Designing a minibinder against the response regulatory domain of BceR

An exposed methionine on a helix marked this site on the response regulatory domain of Bacillus subtilis sensory transduction protein BceR. All structures and effects on binding described here came from computation, with no measurements behind them.

Target sequence: KLLLIEDDESLFHEIKDRLTGWSYDVYGIQDFSQVLQEFAAVNPDCVIIDVQLPKFDGFHWCRLIRSRSNVPILFLSSRDHPADMVMSMQLGADDFIQKPFHFDVLIAKIQAMF

Starting binder, 81 residues: MSPEERAEEERRQARRFRFFEKVAPYLADPAFADSLSDAQADSYVEGFGRYRLQFDGEYRAAIAEAYETFKRLVAEAKARR

Structure prediction before any mutation:
């Protein structure tokens, strides 16, 4: 199971369609104020999370998820900011990928989580 | 801890150390330390200090070395302000 926390519906469906072609079950978030509760309900094997989200950013949710789980976390980032990389690492993320990205790179990073 | 759980933990540490290696050049760069506000720098020093304790053996030693370097660079940056 993969939980994809991405509010851009076009990007979400593109990623989900491609990952489903690789036999992954992809779940999304319905209410971005309830990400932690939906994470618990899905109980994913890997989380893919966009830094930029409505209400609270991906770092906020990463911190909360990491406080209760060692699940692999991969960040999607639209900017190449060293501070964002350092923050994601110290919050317990396992890797990051900068947008725009090649899907082959995303697949390889997901496979490295297992 | 079962053998399978131990193996998974070893894979997790290796994976996270590879991410650390991508970040390490910034932790060793005085320009990065200079770019942080005092509050950001203090937060990162504290967080990185806790982060290193999640590793064992040679991973922890390497991260501890980077941590000490980063602390020094932050202290030097604060002294210049």
């Amino acid at each position: 199971k993969l939980l994809l926390i991405e509010d851009d519906e076009s990007l979400f469906h593109e990623i989900k369609d491609r990952l489903t072609g690789w036999s992954y079950d992809v779940y999304g978030i319905q209410d971005f104020s309830q990400v932690l509760q939906e994470f618990a309900a899905v109980n994913p094997d890997c989380v893919i999370i966009d830094v930029q989200l409505p209400k609270f950013d991906g770092f906020h949710w990463c911190r909360l998820i990491r406080s209760r789980s060692n699940v692999p976390i991969l960040f999607l980032s639209s900017r190449d900011h060293p501070a964002d990389m350092v923050m994601s690492m110290q919050l317990g993320a396992d890797d990051f990928i900068q947008k725009p990205f090649h899907f082959d790179v995303l697949i390889a990073k997901i496979q490295a989580m297992f | 801890m079962s053998p399978e759980e131990r193996a998974e933990e070893e894979r997790r540490q290796a994976r996270r150390f590879r991410f650390f290696e991508k970040v390490a050049p910034y932790l060793a760069d005085p320009a990065f330390a200079d770019s942080l506000s005092d509050a950001q720098a203090d937060s990162y020093v504290e967080g990185f200090g806790r982060y290193r304790l999640q590793f064992d053996g040679e991973y922890r030693a390497a991260i501890a070395e980077a941590y000490e370097t980063f602390k020094r660079l932050v202290a030097e940056a604060k002294a210049r302000r």

That methionine, M89, formed a nonpolar patch with the target's P82, M85 and V86, beside its acidic D94 and D95. The binder's first helix ran across both areas, while its second and third helices added aromatic side chains around the patch.

1. With V23→D in the first helix, the modelled interface deteriorated sharply. Valine had rested against the target's M85, V86 and M89, and the aspartate candidate could not be placed reliably. Burying a charge among these nonpolar side chains was probably too costly.

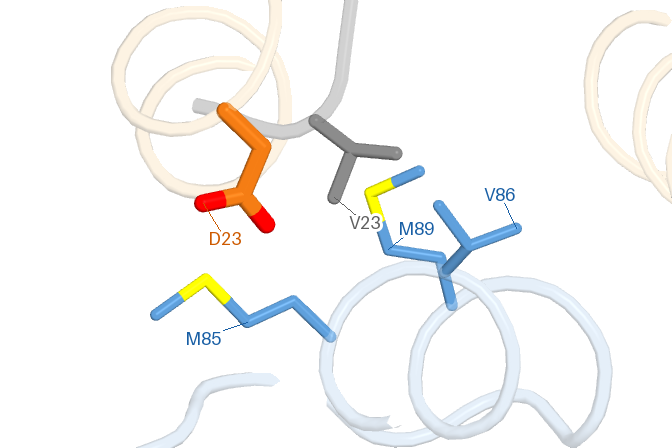
V23→D beside target M85, V86 and M89, with the old side chain gray, the new one orange and target residues blue. In every panel, a dashed line is a polar contact in that particular model; the description keeps to bonds found in a majority of the models.

2. R15→A/R18→P/L27→H also caused a large deterioration, leaving no dependable binding arrangement. R15 had formed a salt bridge with target D94, R18 had grazed target A112, and L27 had covered target V86. Lost contacts or a proline disrupting the first helix could each have been responsible.

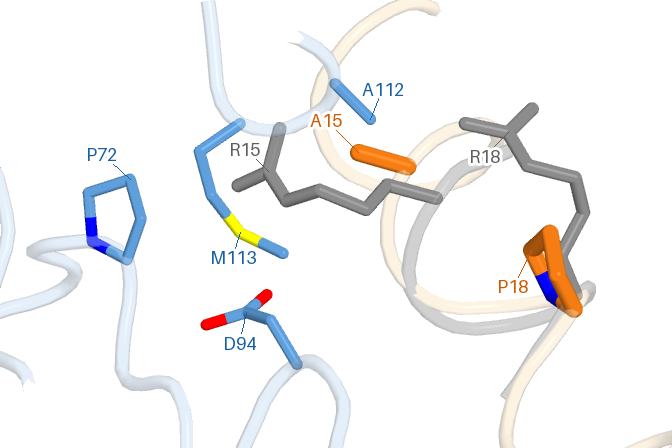
R15→A and R18→P, laid onto the earlier pose, near target P72, D94, A112 and M113.

3. Y26→I improved the modelled interface. Tyrosine at this first-helix position had met only the target's P82, whereas isoleucine also reached M85 and V86, suggesting that a compact, branched side chain fitted the patch more closely. This candidate became the best design so far.

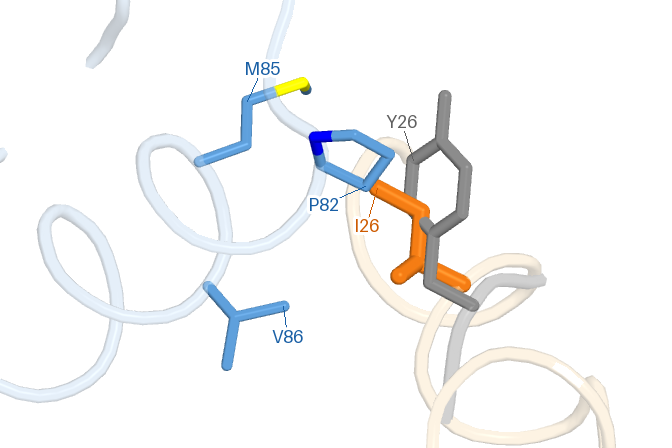
Y26→I with target P82, M85 and V86.

4. The modelled interface deteriorated when R15→V was added. Arginine had paired with target D94 and hydrogen-bonded to the backbone of target M113, but valine only brushed them. The binder's R11 took over the backbone bond, apparently without making up the loss.

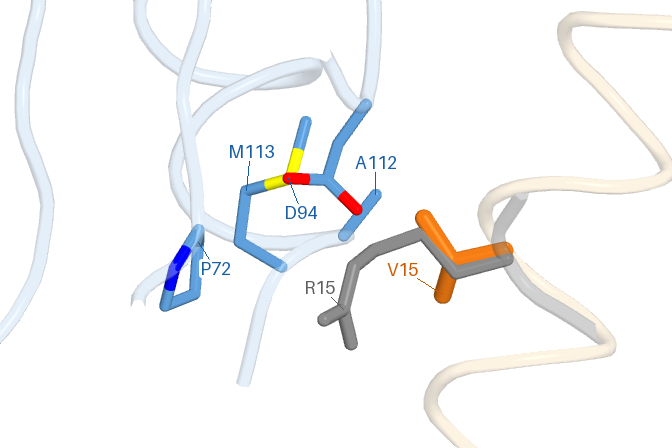
R15→V with target P72, D94, A112 and M113.

5. Y44→Q, in the third helix, left the modelled interface about as good as before and was not kept. Tyrosine had bonded to the target's A83 backbone and lain against V86, M87 and Q90. Glutamine hydrogen-bonded to Q90 instead, seemingly an even trade.

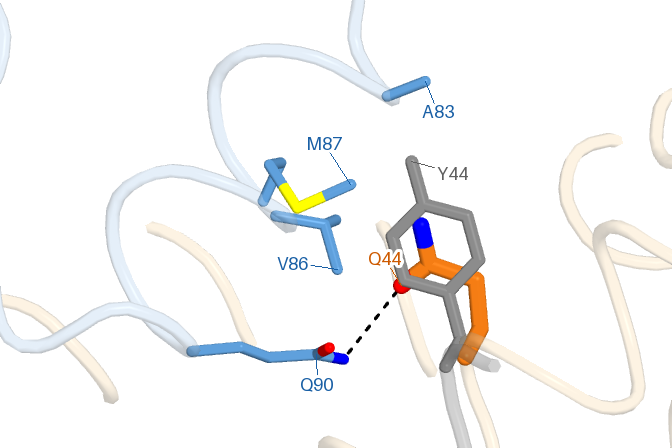
Y44→Q with target A83, V86, M87 and Q90.

6. R12→K made no appreciable difference. Both long, positive side chains leaned on the target's loop residue N70, so arginine's particular headgroup seemed unnecessary there. The best design so far kept R12.

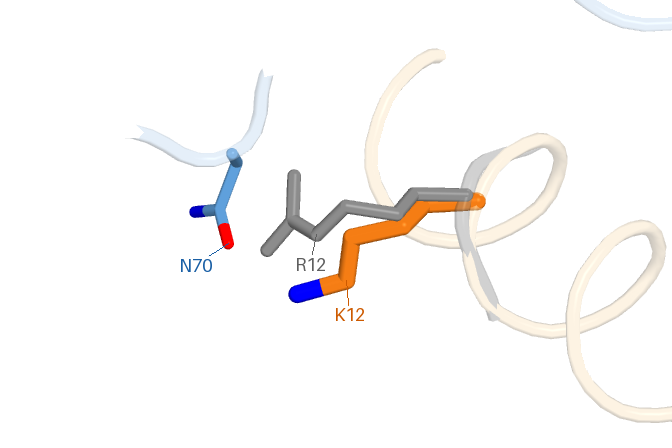
R12→K beside target N70.

7. R15→K made the modelled interface deteriorate. Lysine preserved the bond to the target's M113 backbone but lost the salt bridge to D94. Positive charge alone appeared insufficient, perhaps because only arginine's broad guanidinium group could engage both partners.

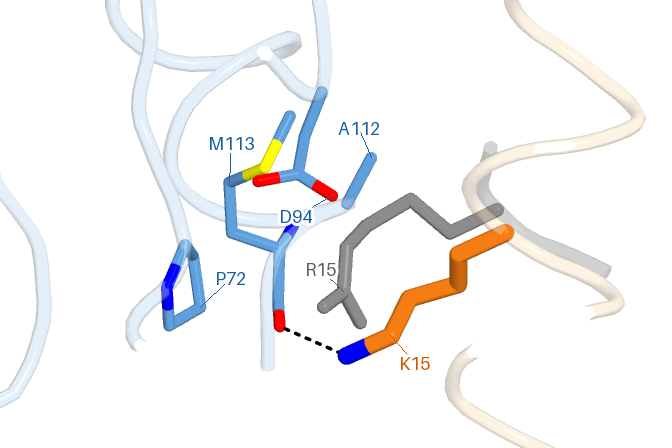
R15→K with target P72, D94, A112 and M113.

8. A steep deterioration followed R15→L/F20→Y/K22→I. These first-helix edits removed the salt bridges from R15 to target D94 and from K22 to target D95, although the binder's R12 picked up D94. Tyrosine still met target M89, as phenylalanine had. The lost pairings were a plausible cause, but no edit was isolated.

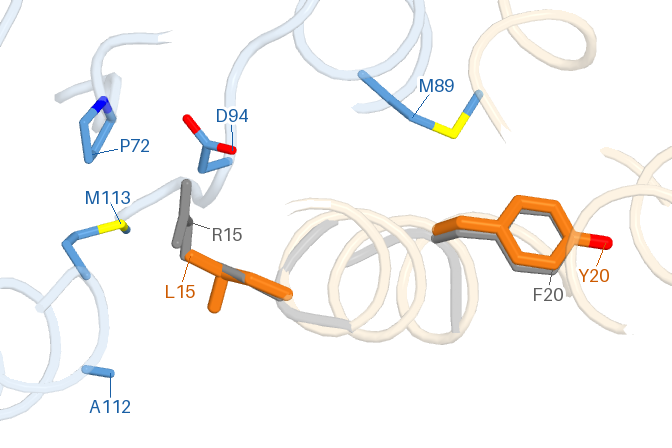
R15→L and F20→Y with target P72, M89, D94, A112 and M113.

9. Under R16→K/K22→R/L27→F, the modelled interface deteriorated. The swapped basic residues kept their salt bridges to target D94 and D95 and added backbone hydrogen bonds, while phenylalanine reached target M89 as well as V86. The binder's Y44 lost some contacts, but similar losses had been harmless in candidate 5, so the contacts gave no clear explanation.

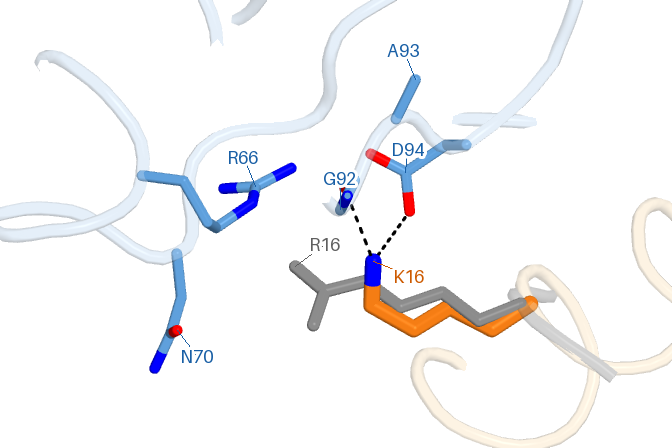
R16→K with target R66, N70, G92, A93 and D94.

10. R16→L/F20→L/F32→Y brought a severe deterioration, and the binder's placement became uncertain. Previously, R16 had paired with target D94, F20 had touched target M89, and F32 in the second helix had covered target P82, A83 and V86. A smaller side chain or an added hydroxyl may have disturbed the nonpolar packing, but the effects could not be separated.

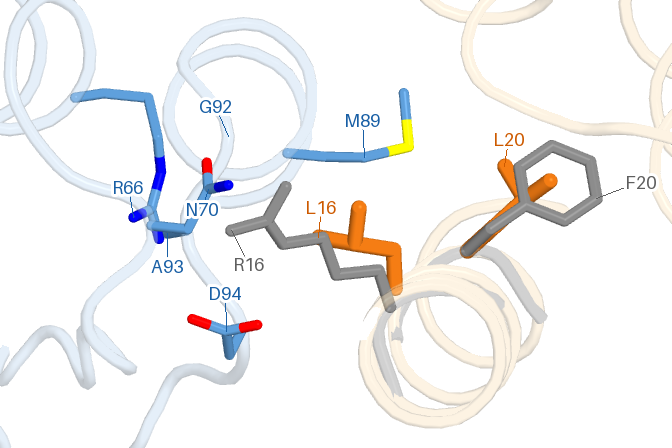
R16→L and F20→L with target R66, N70, M89, G92, A93 and D94.

11. With F48→L in the third helix, the modelled interface improved, and the edit was carried forward. Phenylalanine had contacted the target's M89 and made a backbone hydrogen bond with Q90, whereas leucine hardly reached either. The binder's R15 also lost its bond to target M113. Binder R16 no longer sat near the like-charged target R66, but the contacts did not clearly account for the gain.

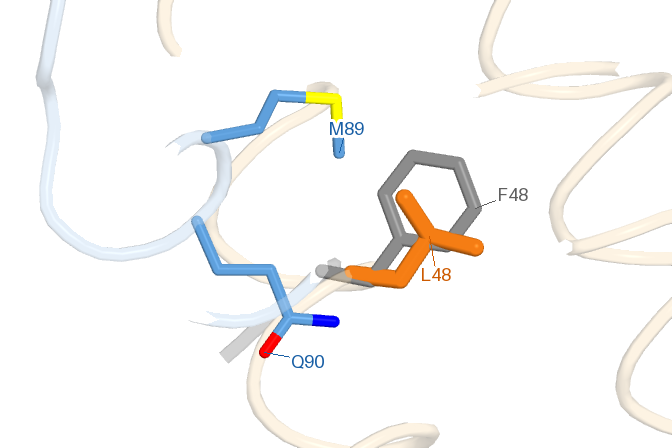
F48→L with target M89 and Q90.

12. E9→R/R12→V/R16→A improved the modelled interface, and all three edits joined the best design so far. Position 9 had no stable target contact before or after, valine maintained the contact with target N70, and alanine replaced an arginine that by then only skimmed the target. R15 gained a hydrogen bond to the N70 backbone. Smaller neighbours may have let it settle, though no single edit could be credited.

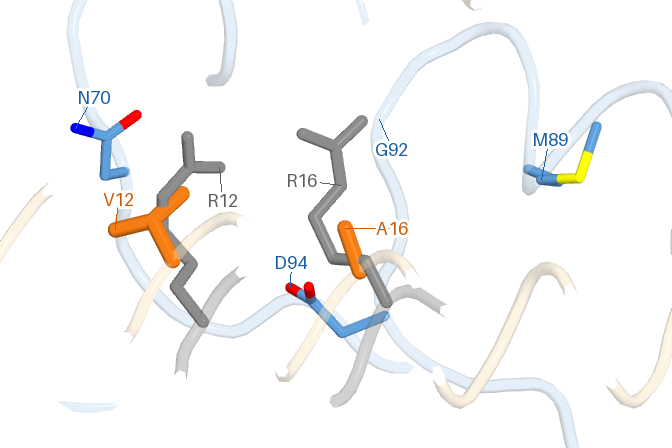
R12→V and R16→A with target N70, M89, G92 and D94.

13. The modelled interface deteriorated with F19→N. From the first helix, the ring had spanned the target's S88, M89 and the stretch from A93 to F96. Asparagine bonded to the A93 backbone and touched D94, which probably could not replace such broad packing.

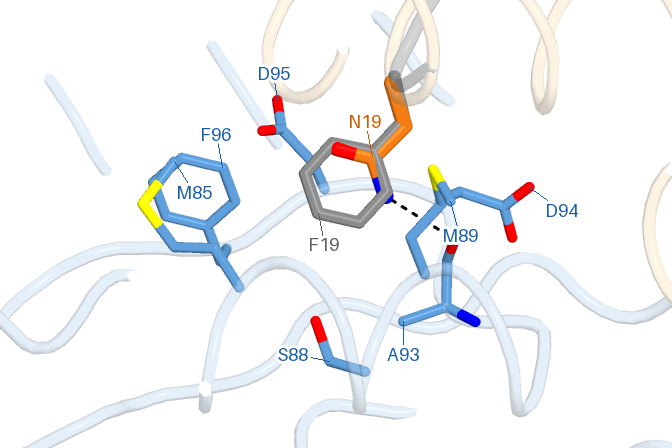
F19→N with target M85, S88, M89 and A93 to F96.

14. F19→I likewise produced a deterioration. Isoleucine retained most of the ring's partners but missed target S88, suggesting that a branched aliphatic group filled this space less well than a flat ring.

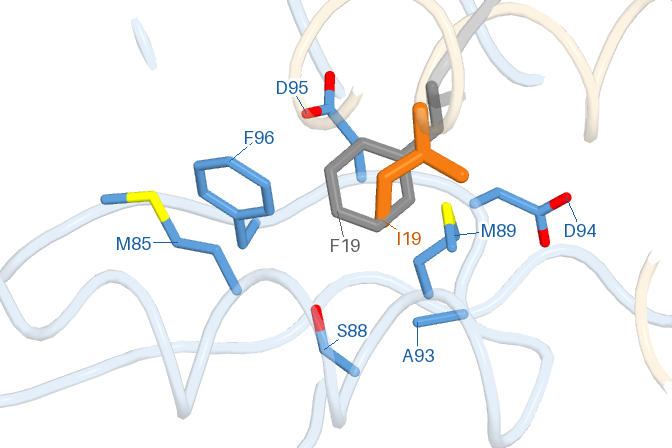
F19→I with target M85, S88, M89 and A93 to F96.

15. With F19→V, the modelled interface deteriorated greatly. Valine held on to the target's M89, D94 and F96 but lost S88, A93 and D95. Since even polar asparagine had cost less, reach and shape seemed to matter here beyond hydrophobicity alone.

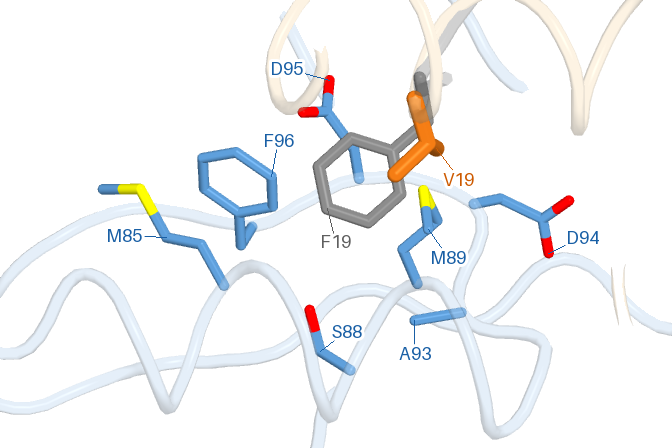
F19→V with target M85, S88, M89 and A93 to F96.

16. F20→D led to a large deterioration, with no trustworthy model of the complex. Phenylalanine had lain against target M89, and a short carboxylate would be expected to cover that methionine poorly while paying to shed its water.

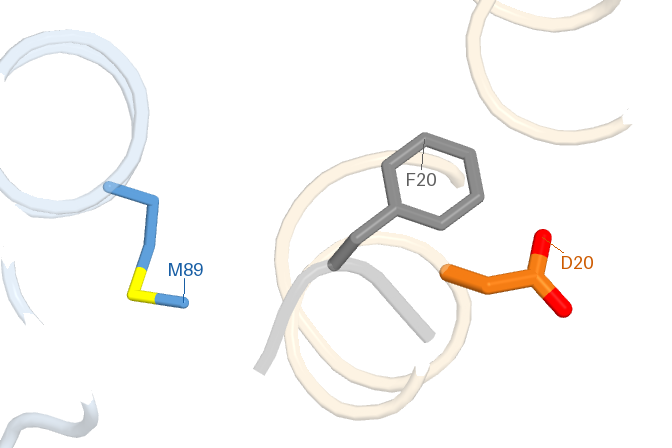
F20→D beside target M89.

17. After R15→E/A16→G/Y44→F, the modelled interface deteriorated badly, and the binder found no convincing position. Glutamate put a negative charge where arginine had paired with target D94. Glycine may have loosened the first helix, and phenylalanine lacked the hydroxyl that had presumably bonded to target A83. Charge repulsion was a likely contributor, though it was not tested alone.

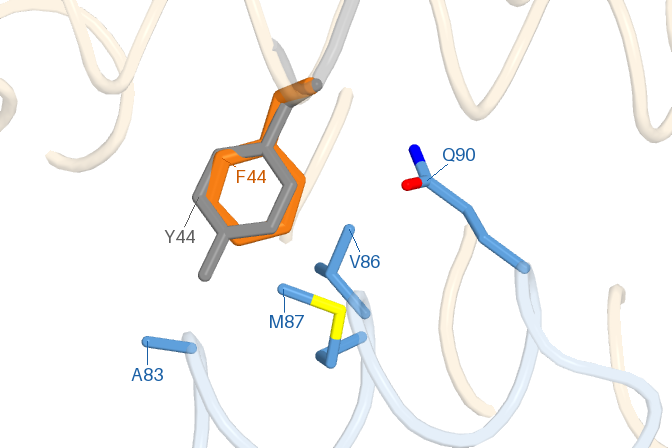
Y44→F, laid onto the earlier pose, near target A83, V86, M87 and Q90.

18. V23→F made the modelled interface deteriorate sharply. The ring still touched target M85 and M89 but lost V86, and the binder's I26 and Y44 also came away from V86. The extra bulk probably wedged the surfaces apart.

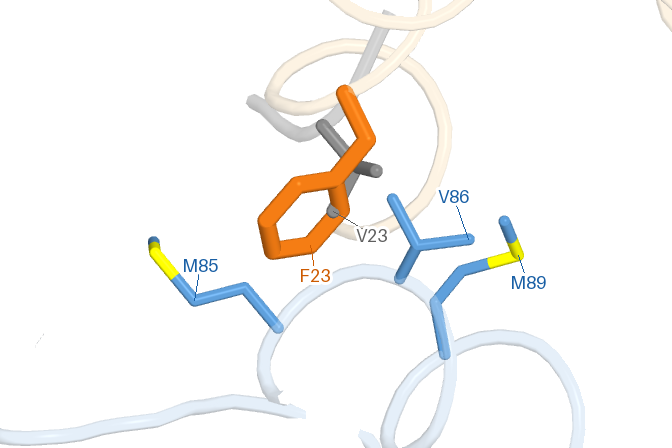
V23→F with target M85, V86 and M89.

Candidate 12 was the best overall, carrying E9→R/R12→V/R16→A/Y26→I/F48→L. Its modelled interface was confidently predicted and greatly improved over the start.

Final sequence: MSPEERAERERVQARAFRFFEKVAPILADPAFADSLSDAQADSYVEGLGRYRLQFDGEYRAAIAEAYETFKRLVAEAKARR

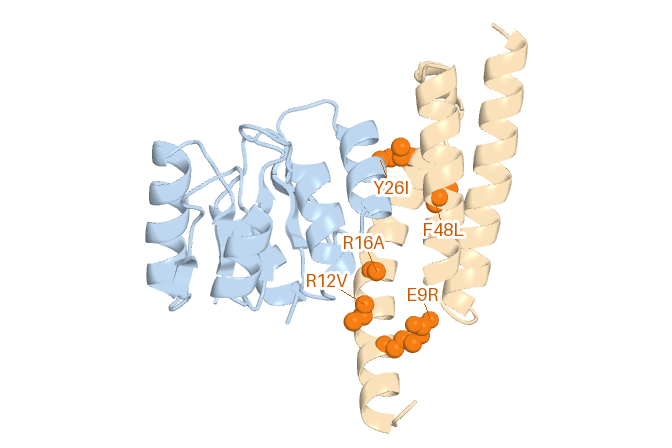
The final complex, with the target pale blue, the binder pale orange and side chains that differ from the start as orange spheres.

Against this target, the predictions favored a closely fitted nonpolar core with basic residues alongside. On the binder, that meant a phenylalanine ring at 19, a small hydrophobic residue at 23, isoleucine at 26, and F20 against target M89. The binder's L27, F32 and Y51 completed the packing, though none was varied alone. Arginine at 15, facing target D94, outperformed every replacement, and K22 paired with target D95. Binder positions 12 and 44 were more forgiving, and 48 did better with leucine than with phenylalanine. The predictions argued against acidic residues on the nonpolar patch, extra bulk at 23, smaller side chains at 19 and giving up the arginine at 15.